Researcher: The landmark of this site is the serine in an Asp-Ser-Ile motif, where acyl carrier proteins typically bear their phosphopantetheine arm. Our target is one such protein, from Eubacteriales.

Target: MNDKLLEILDGTIGKQLTVNIAKIGEKDNLFDYGLDSIGFINVVIELEKQYDIFIDEDDLDLDTFNNIEHIRKYVQQKVDEKEL

Starting minibinder: SDEELEALAERIVDEKLAEAKAEGRDVFAALNELFMASEEIAEEAVGGLSEEEKEKLEKALKKELLKRGLEAYREHPEEFERVLREKEAALANN

A model of the two together, with the target as the first chain:
């Protein structure tokens, strides 16, 4: 799979998840599969590095960063805002 | 109200972090423990809340804990990097 977001997530938190990230549905809650707050912070840091974006603490909530679909949409929005 | 639940979440997190600091515990470990216990904390915090209100409080606690965790990283990134390295070493040994 040539999916940059999934590669970043797998490299960042894949070892702590209870299943292979490729088997997690995009709407599934990652915290149900073993993600903790340390892993979450590490995901935010890595997303900022890899996409060269800033993630505002005030944007953090379970509806934004609990699943792959919402993370993908948020990151795309931030990348689009940076390039305008 | 939602504002009252968010304020309550802030106070609970403040109190729990102050307790952890007084005990000499690492701030990131403390935040993670509180994050994992958020349902229990919300259940025990206030009597008389509806199930909907308890869910909102749990979400407010988790949001506050994640916010505090990112803030702590940005103030002391070297401490987070140490904690992360230790966690990764533990995973590699298992």

Modeller: That serine is the target's Ser37. Every structure and outcome here is a computed prediction, untested by experiment.

Researcher: The first variant changes the binder by Leu31→Ile, Glu71→Lys, Tyr73→Gln and Leu91→Ile. On the target, Leu31 grazes Ser37, Glu71 lies against Glu57, Tyr73 meets Ile45, and Leu91 brushes Gln16.

Modeller: It is predicted to bind more tightly and becomes the best design so far. Lys71 removes a like-charge pairing, Gln73 reaches target Ile41 as well as Ile45, and Ile91 settles against Gln16. Any of these could help.

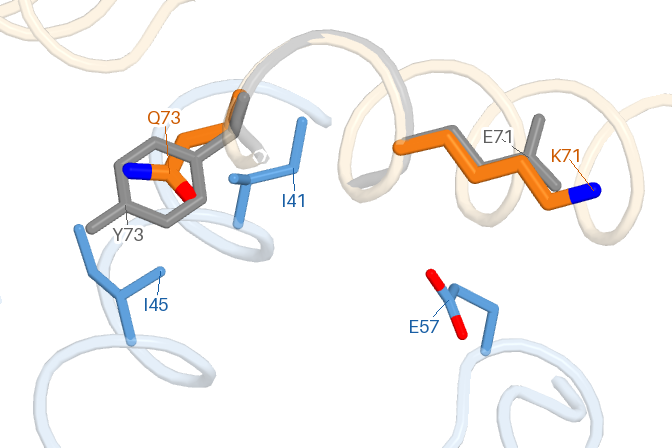
Tyr73→Gln and Glu71→Lys by target Ile41, Ile45 and Glu57, with old side chains gray, new ones orange and target residues blue. These views use one predicted model apiece and draw its polar contacts as dashes; some don't hold up in repeat predictions, and the text doesn't count them.

Researcher: Building on that, what about Gly69→Arg and Lys87→Ser? Gly69 skims target Ile41, while Lys87 bonds to target Gln16 and Asp36 and touches Ile38.

Modeller: The variant is far less likely to bind, by the model, which cannot place it reliably. Arginine may not fit where glycine sat, and serine is probably too short to replace lysine.

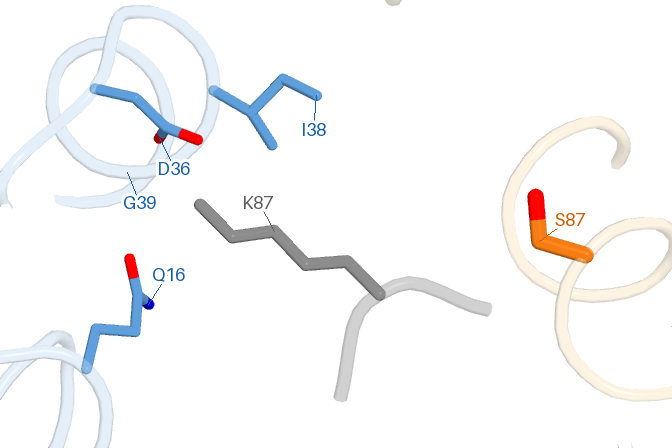
Lys87→Ser, laid onto the earlier pose, near target Gln16, Asp36 and Ile38.

Researcher: And Arg74→Leu with Leu84→Val? Arg74 forms salt bridges with target Glu48 and Glu57, touches Phe54 and hydrogen-bonds to the Ile55 backbone. Leu84 meets target Asn42.

Modeller: That ranks lower. Leu74 has no lasting contact, and Val84 only grazes the target. The acidic patch probably needs arginine's reach and charge.

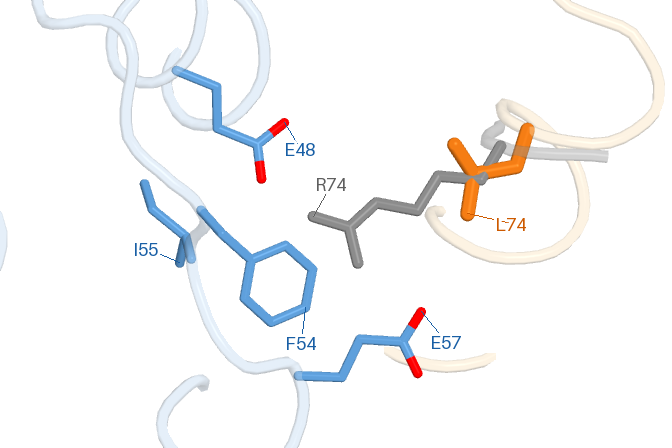
Arg74→Leu by target Glu48, Phe54, Ile55 and Glu57.

Researcher: Take Gln73→Asn, Phe80→Tyr and Ile91→Met. Gln73 covers target Ile41 and Ile45, Phe80 nestles among Ile38, Ile41, Asn42 and Ile45, and Ile91 meets Gln16.

Modeller: This is a much poorer predicted binder. Tyr80 hydrogen-bonds to the target backbone at Ile38 and Asn42, but Asn73 loses Ile41 and Met91 loses Gln16. The new bonds may not repay the cost of burying a hydroxyl.

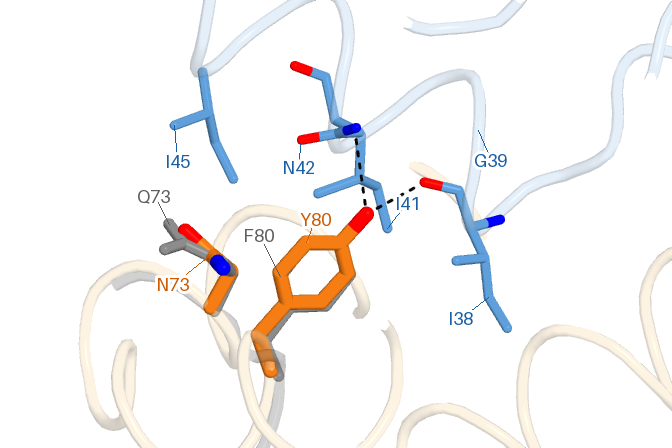
Phe80→Tyr and Gln73→Asn by target Ile38, Ile41, Asn42 and Ile45.

Researcher: What of Asn32→Tyr, Phe35→Val, Arg74→Phe and Val83→Ile? Asn32 hydrogen-bonds to target Asp36 and Ser37, Phe35 covers Phe31 and Ser37, Arg74 holds the acidic patch, and Val83 brushes Ile38.

Modeller: It is predicted to bind much more weakly. Tyr32 stays in contact without the hydrogen bonds, Val35 misses target Phe31, and Phe74 and Ile83 make no steady contact. Losing polar anchors on both sides of the site likely matters.

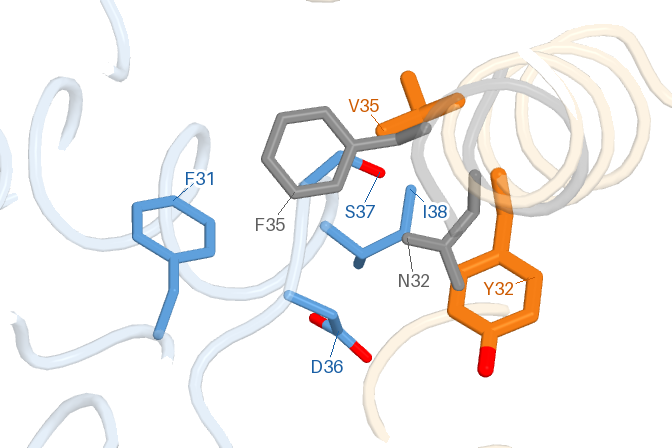
Asn32→Tyr and Phe35→Val by target Phe31, Asp36, Ser37 and Ile38.

Researcher: Next come Glu33→Gln, Glu58→Ser and Lys87→His. Of these, only Lys87 engages the target, at Gln16, Asp36 and Ile38.

Modeller: The ranking hardly moves, so the variant is not kept. His87 gives up Gln16 but hydrogen-bonds to Asp36 and still touches Ile38, apparently a fair exchange. The other positions stay clear of the target.

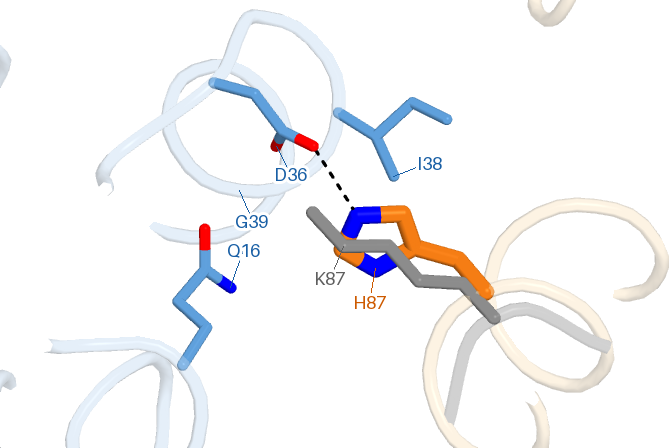
Lys87→His near target Gln16, Asp36 and Ile38.

Researcher: How about Arg74→Ala with Phe80→Gly, at the residues facing the target's acidic patch and isoleucine cluster?

Modeller: The variant ranks far lower. Ala74 makes no lasting contact, and Gly80 merely skims target Ile38 and Asn42. Glycine presumably leaves a hydrophobic gap and may loosen the binder's fourth helix, where Lys87 also loses contacts.

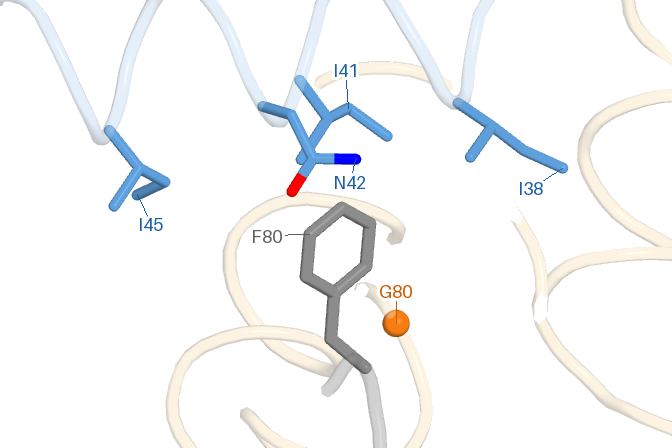
Phe80→Gly by target Ile38, Ile41, Asn42 and Ile45.

Researcher: Consider Ala29→Val, Lys62→Met and Lys87→His. Ala29 is out of contact, Lys62 rests on target Leu62, and Lys87 spans Gln16, Asp36 and Ile38.

Modeller: This is expected to be a stronger binder, and all three mutations carry forward. Met62 stays on target Leu62 and His87 hydrogen-bonds to Asp36, though Arg74 loses its bridge to Glu57. Histidine brought no gain in its earlier company, so the gain may come from Val29 or from giving that leucine a nonpolar partner.

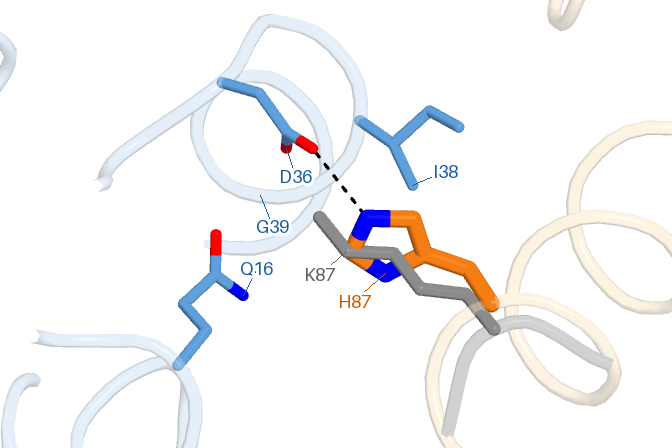
Lys87→His beside target Gln16, Asp36 and Ile38.

Researcher: From there, what do Glu4→Ala, Ser38→Ala, Gln73→Tyr and Ile91→Leu do? The first two sites are off the interface. Gln73 meets target Ile41 and Ile45, and Ile91 now touches Lys15 and Gln16.

Modeller: Predicted binding is about the same, and the best design so far stands. Tyr73 covers the same isoleucines, while Leu91 keeps only Gln16. Position 73 seems to accept either long side chain.

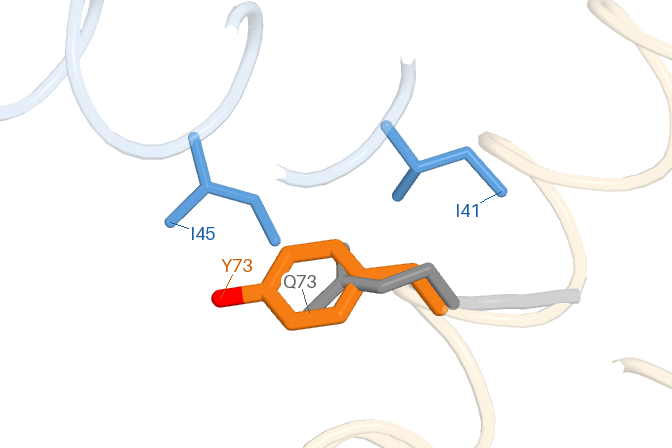
Gln73→Tyr against target Ile41 and Ile45.

Researcher: And Glu4→Ala with Glu88→Gln? Glu4 makes no contact, and Glu88 only brushes target Asn42.

Modeller: It ranks higher and becomes the best design so far. Ala4 stays clear and Gln88 still just brushes Asn42, so contacts don't explain it. Shedding negative charge may suit this acidic target.

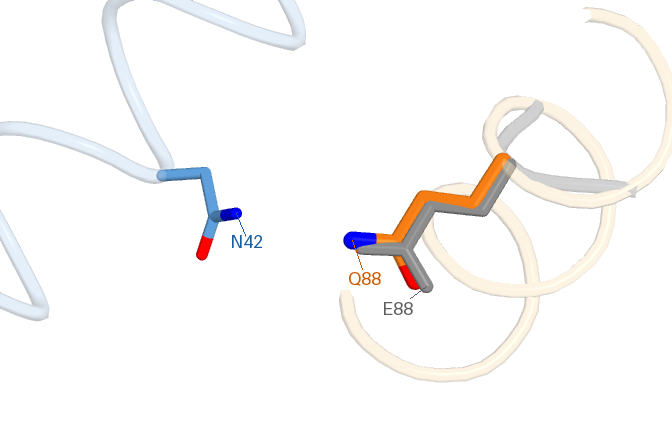
Glu88→Gln near target Asn42.

Researcher: Now take Ile31→Tyr, Asn32→Val and His87→Asn. Ile31 grazes target Ser37, Asn32 hydrogen-bonds to Asp36 and Ser37, and His87 to Asp36.

Modeller: A far weaker binder is expected, and the pose shifts. Tyr31 makes no steady contact, while Val32 and Asn87 keep only target Ile38. The hydrogen bonds around the serine probably help set the binder's position.

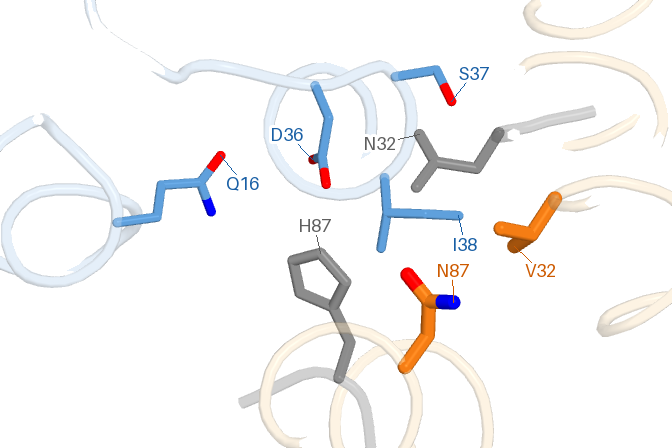
Asn32→Val and His87→Asn near target Asp36, Ser37 and Ile38.

Researcher: What about Met62→Trp, Lys63→Tyr, Leu70→Asn and Phe80→Lys? Met62 meets target Leu62, Lys63 skims Leu60 and Leu62, Leu70 touches Val44, Glu57 and Leu60, and Phe80 fills the isoleucine cluster.

Modeller: By the model, it is much less likely to bind. Trp62 keeps its contact and Tyr63 gains a hydrogen bond to the target's Asp58 backbone, but Asn70 retains only Leu60 and Lys80 only Ile45. Polar groups likely suit this greasy surface poorly.

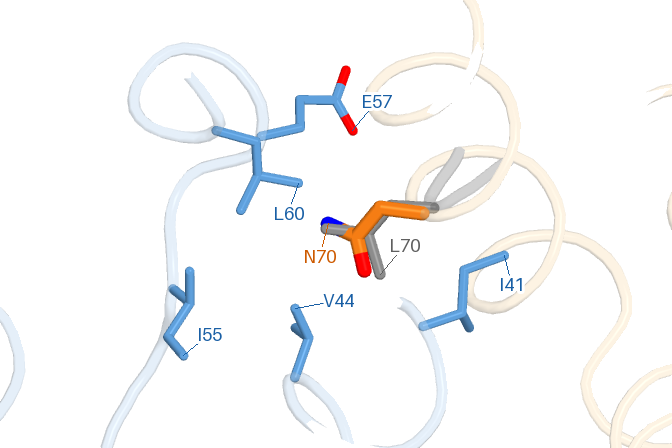
Leu70→Asn by target Val44, Glu57 and Leu60.

Researcher: Then Met62→Thr, Lys71→Gln, Phe80→Leu and Gln88→Leu? Met62 rests on target Leu62, Lys71 brushes Glu57, Phe80 sits among the isoleucines, and Gln88 grazes Asn42.

Modeller: Binding is predicted to be far weaker. Thr62 keeps its partner and Gln71 hydrogen-bonds to target Glu57, yet Leu80 hardly reaches Ile41 and Leu88 only skims Gln16. Being hydrophobic may not be enough at position 80.

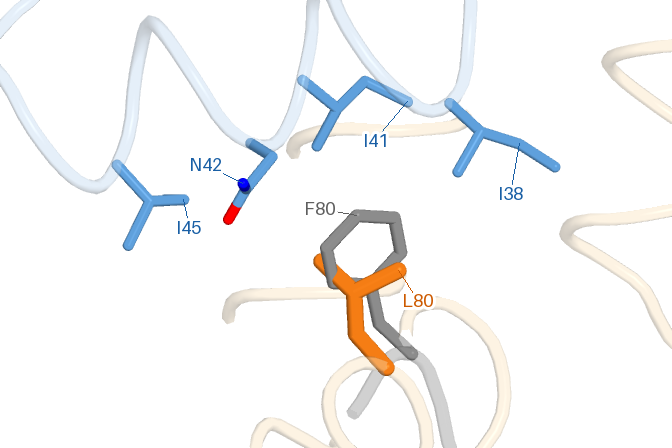
Phe80→Leu by target Ile38, Ile41, Asn42 and Ile45.

Researcher: How do Ile31→Glu, Gln73→Ser and Leu84→Lys fare? Ile31 grazes target Ser37, Gln73 covers Ile41 and Ile45, and Leu84 meets Asn42.

Modeller: They give a poorer predicted binder. Glu31 and Lys84 keep similar contacts, but Ser73 scarcely reaches the isoleucines. Lost cover there, or the added acid near target Asp36, could be responsible.

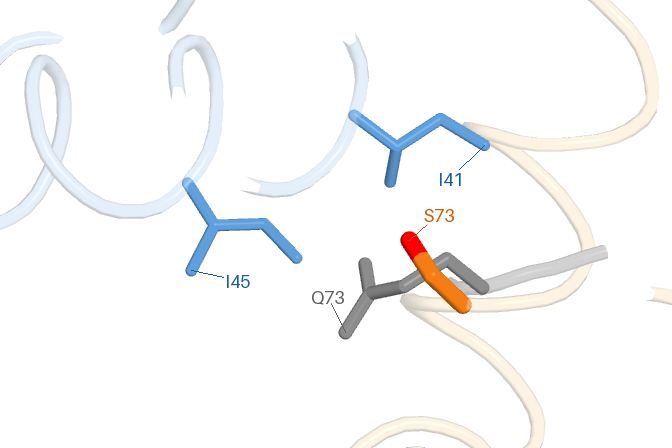
Gln73→Ser by target Ile41 and Ile45.

Researcher: Suppose we revert with Val29→Ala, Met62→Lys, His87→Lys and Ile91→Leu. Val29 is out of contact, Met62 meets target Leu62, His87 holds Asp36 and Ile38, and Ile91 touches Lys15 and Gln16.

Modeller: The variant ranks lower. Lys87 regains its bonds to target Gln16 and Asp36, while Leu91 loses Lys15. Lys62 still touches Leu62, perhaps less favorably than methionine does.

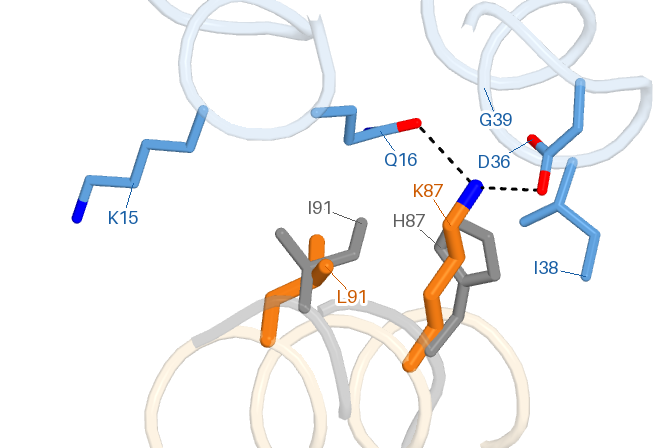
His87→Lys and Ile91→Leu near target Lys15, Gln16, Asp36 and Ile38.

Researcher: And Met36→Asp, Met62→Lys, His87→Lys and Ile91→Ala? Met36 lies against target Asp36, Met62 against Leu62, His87 against Asp36 and Ile38, and Ile91 against Lys15 and Gln16.

Modeller: That is expected to bind more weakly. Lys62 keeps its contact and Lys87 bridges to target Asp36, but Ala91 loses touch. The binder's new Asp36 only grazes the target's Asp36, and the like charges may repel.

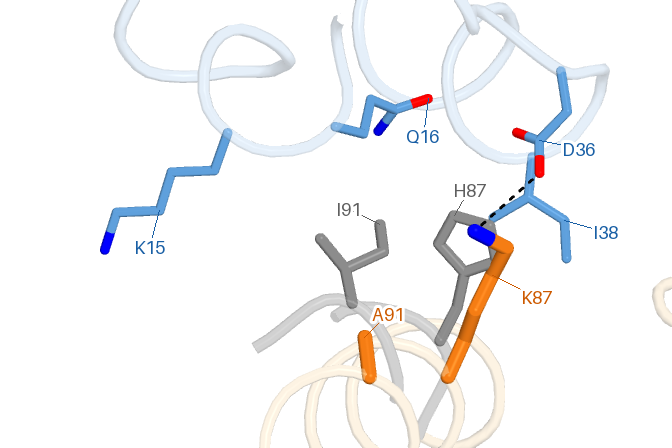
His87→Lys and Ile91→Ala near target Lys15, Gln16, Asp36 and Ile38.

Researcher: What about Glu33→Pro, Glu44→Asn, Lys54→Ile and Glu58→Ser, where no old residue steadily touches the target?

Modeller: The variant is less likely to bind, by the model. The new residues make no contact either, so the interface offers no explanation. Proline may disturb the binder's second helix just after Asn32.

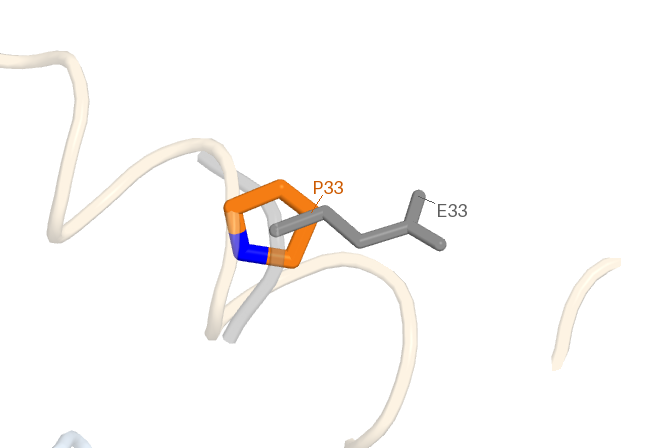
Glu33→Pro, with no target residue close enough to draw.

Researcher: And Phe80→Met with Ile91→Ser? Phe80 contacts target Ile38, Ile41, Asn42 and Ile45, and Ile91 meets Lys15 and Gln16.

Modeller: It ranks far lower. Met80 keeps only Ile38 and Ile41, and Ser91 only Gln16. A flexible chain probably cannot fill the space as the flat ring does.

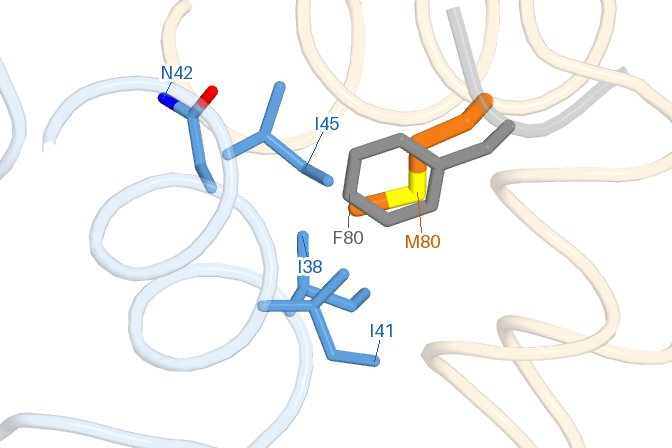
Phe80→Met by target Ile38, Ile41, Asn42 and Ile45.

Researcher: Which design is best overall?

Modeller: The one combining Glu4→Ala, Ala29→Val, Leu31→Ile, Lys62→Met, Glu71→Lys, Tyr73→Gln, Lys87→His, Glu88→Gln and Leu91→Ile. It ranks far higher than the start, with a confidently predicted interface.

Final design: SDEALEALAERIVDEKLAEAKAEGRDVFVAINELFMASEEIAEEAVGGLSEEEKEKLEKALMKELLKRGLKAQREHPEEFERVLREHQAAIANN

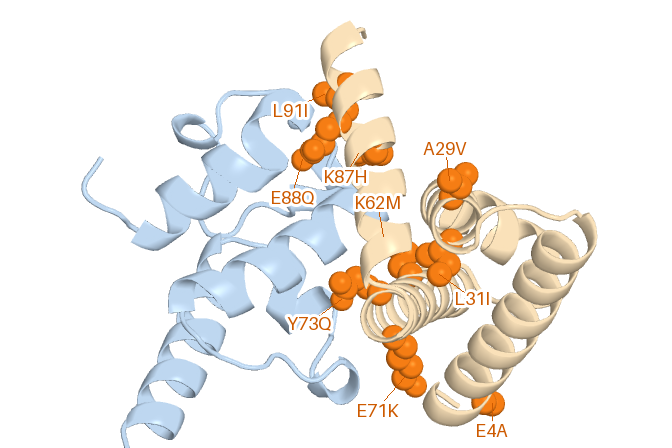
The final complex, target pale blue and binder pale orange, with side chains that differ from the start as orange spheres.

Researcher: So what does this target want from a binder?

Modeller: The predictions favor a hydrophobic center with polar anchors on either side, though mutations always came in groups, so individual roles are inferred. Binder Phe80 sits among target Ile38, Ile41, Asn42 and Ile45, and every variant replacing it ranks far lower. Beside it, the model favors a long Gln or Tyr at 73, Leu70 against target Val44 and Leu60, and Met62 against Leu62, while Phe35 and Leu66 cover target Phe31 and Phe40.

At one edge, target Asp36 and Ser37 suit hydrogen bonds from binder Asn32, supported by His or Lys at 87, with Ile91 reaching Lys15 and Gln16. At the other, binder Arg74 pairs with target Glu48 and the Ile55 backbone, and Lys67 with Asp58.

The predictions argue against acids facing the target's acids, short or polar side chains in the hydrophobic center, nonpolar replacements for Asn32 or Arg74, and probably bulk at binder position 69 or proline within a helix.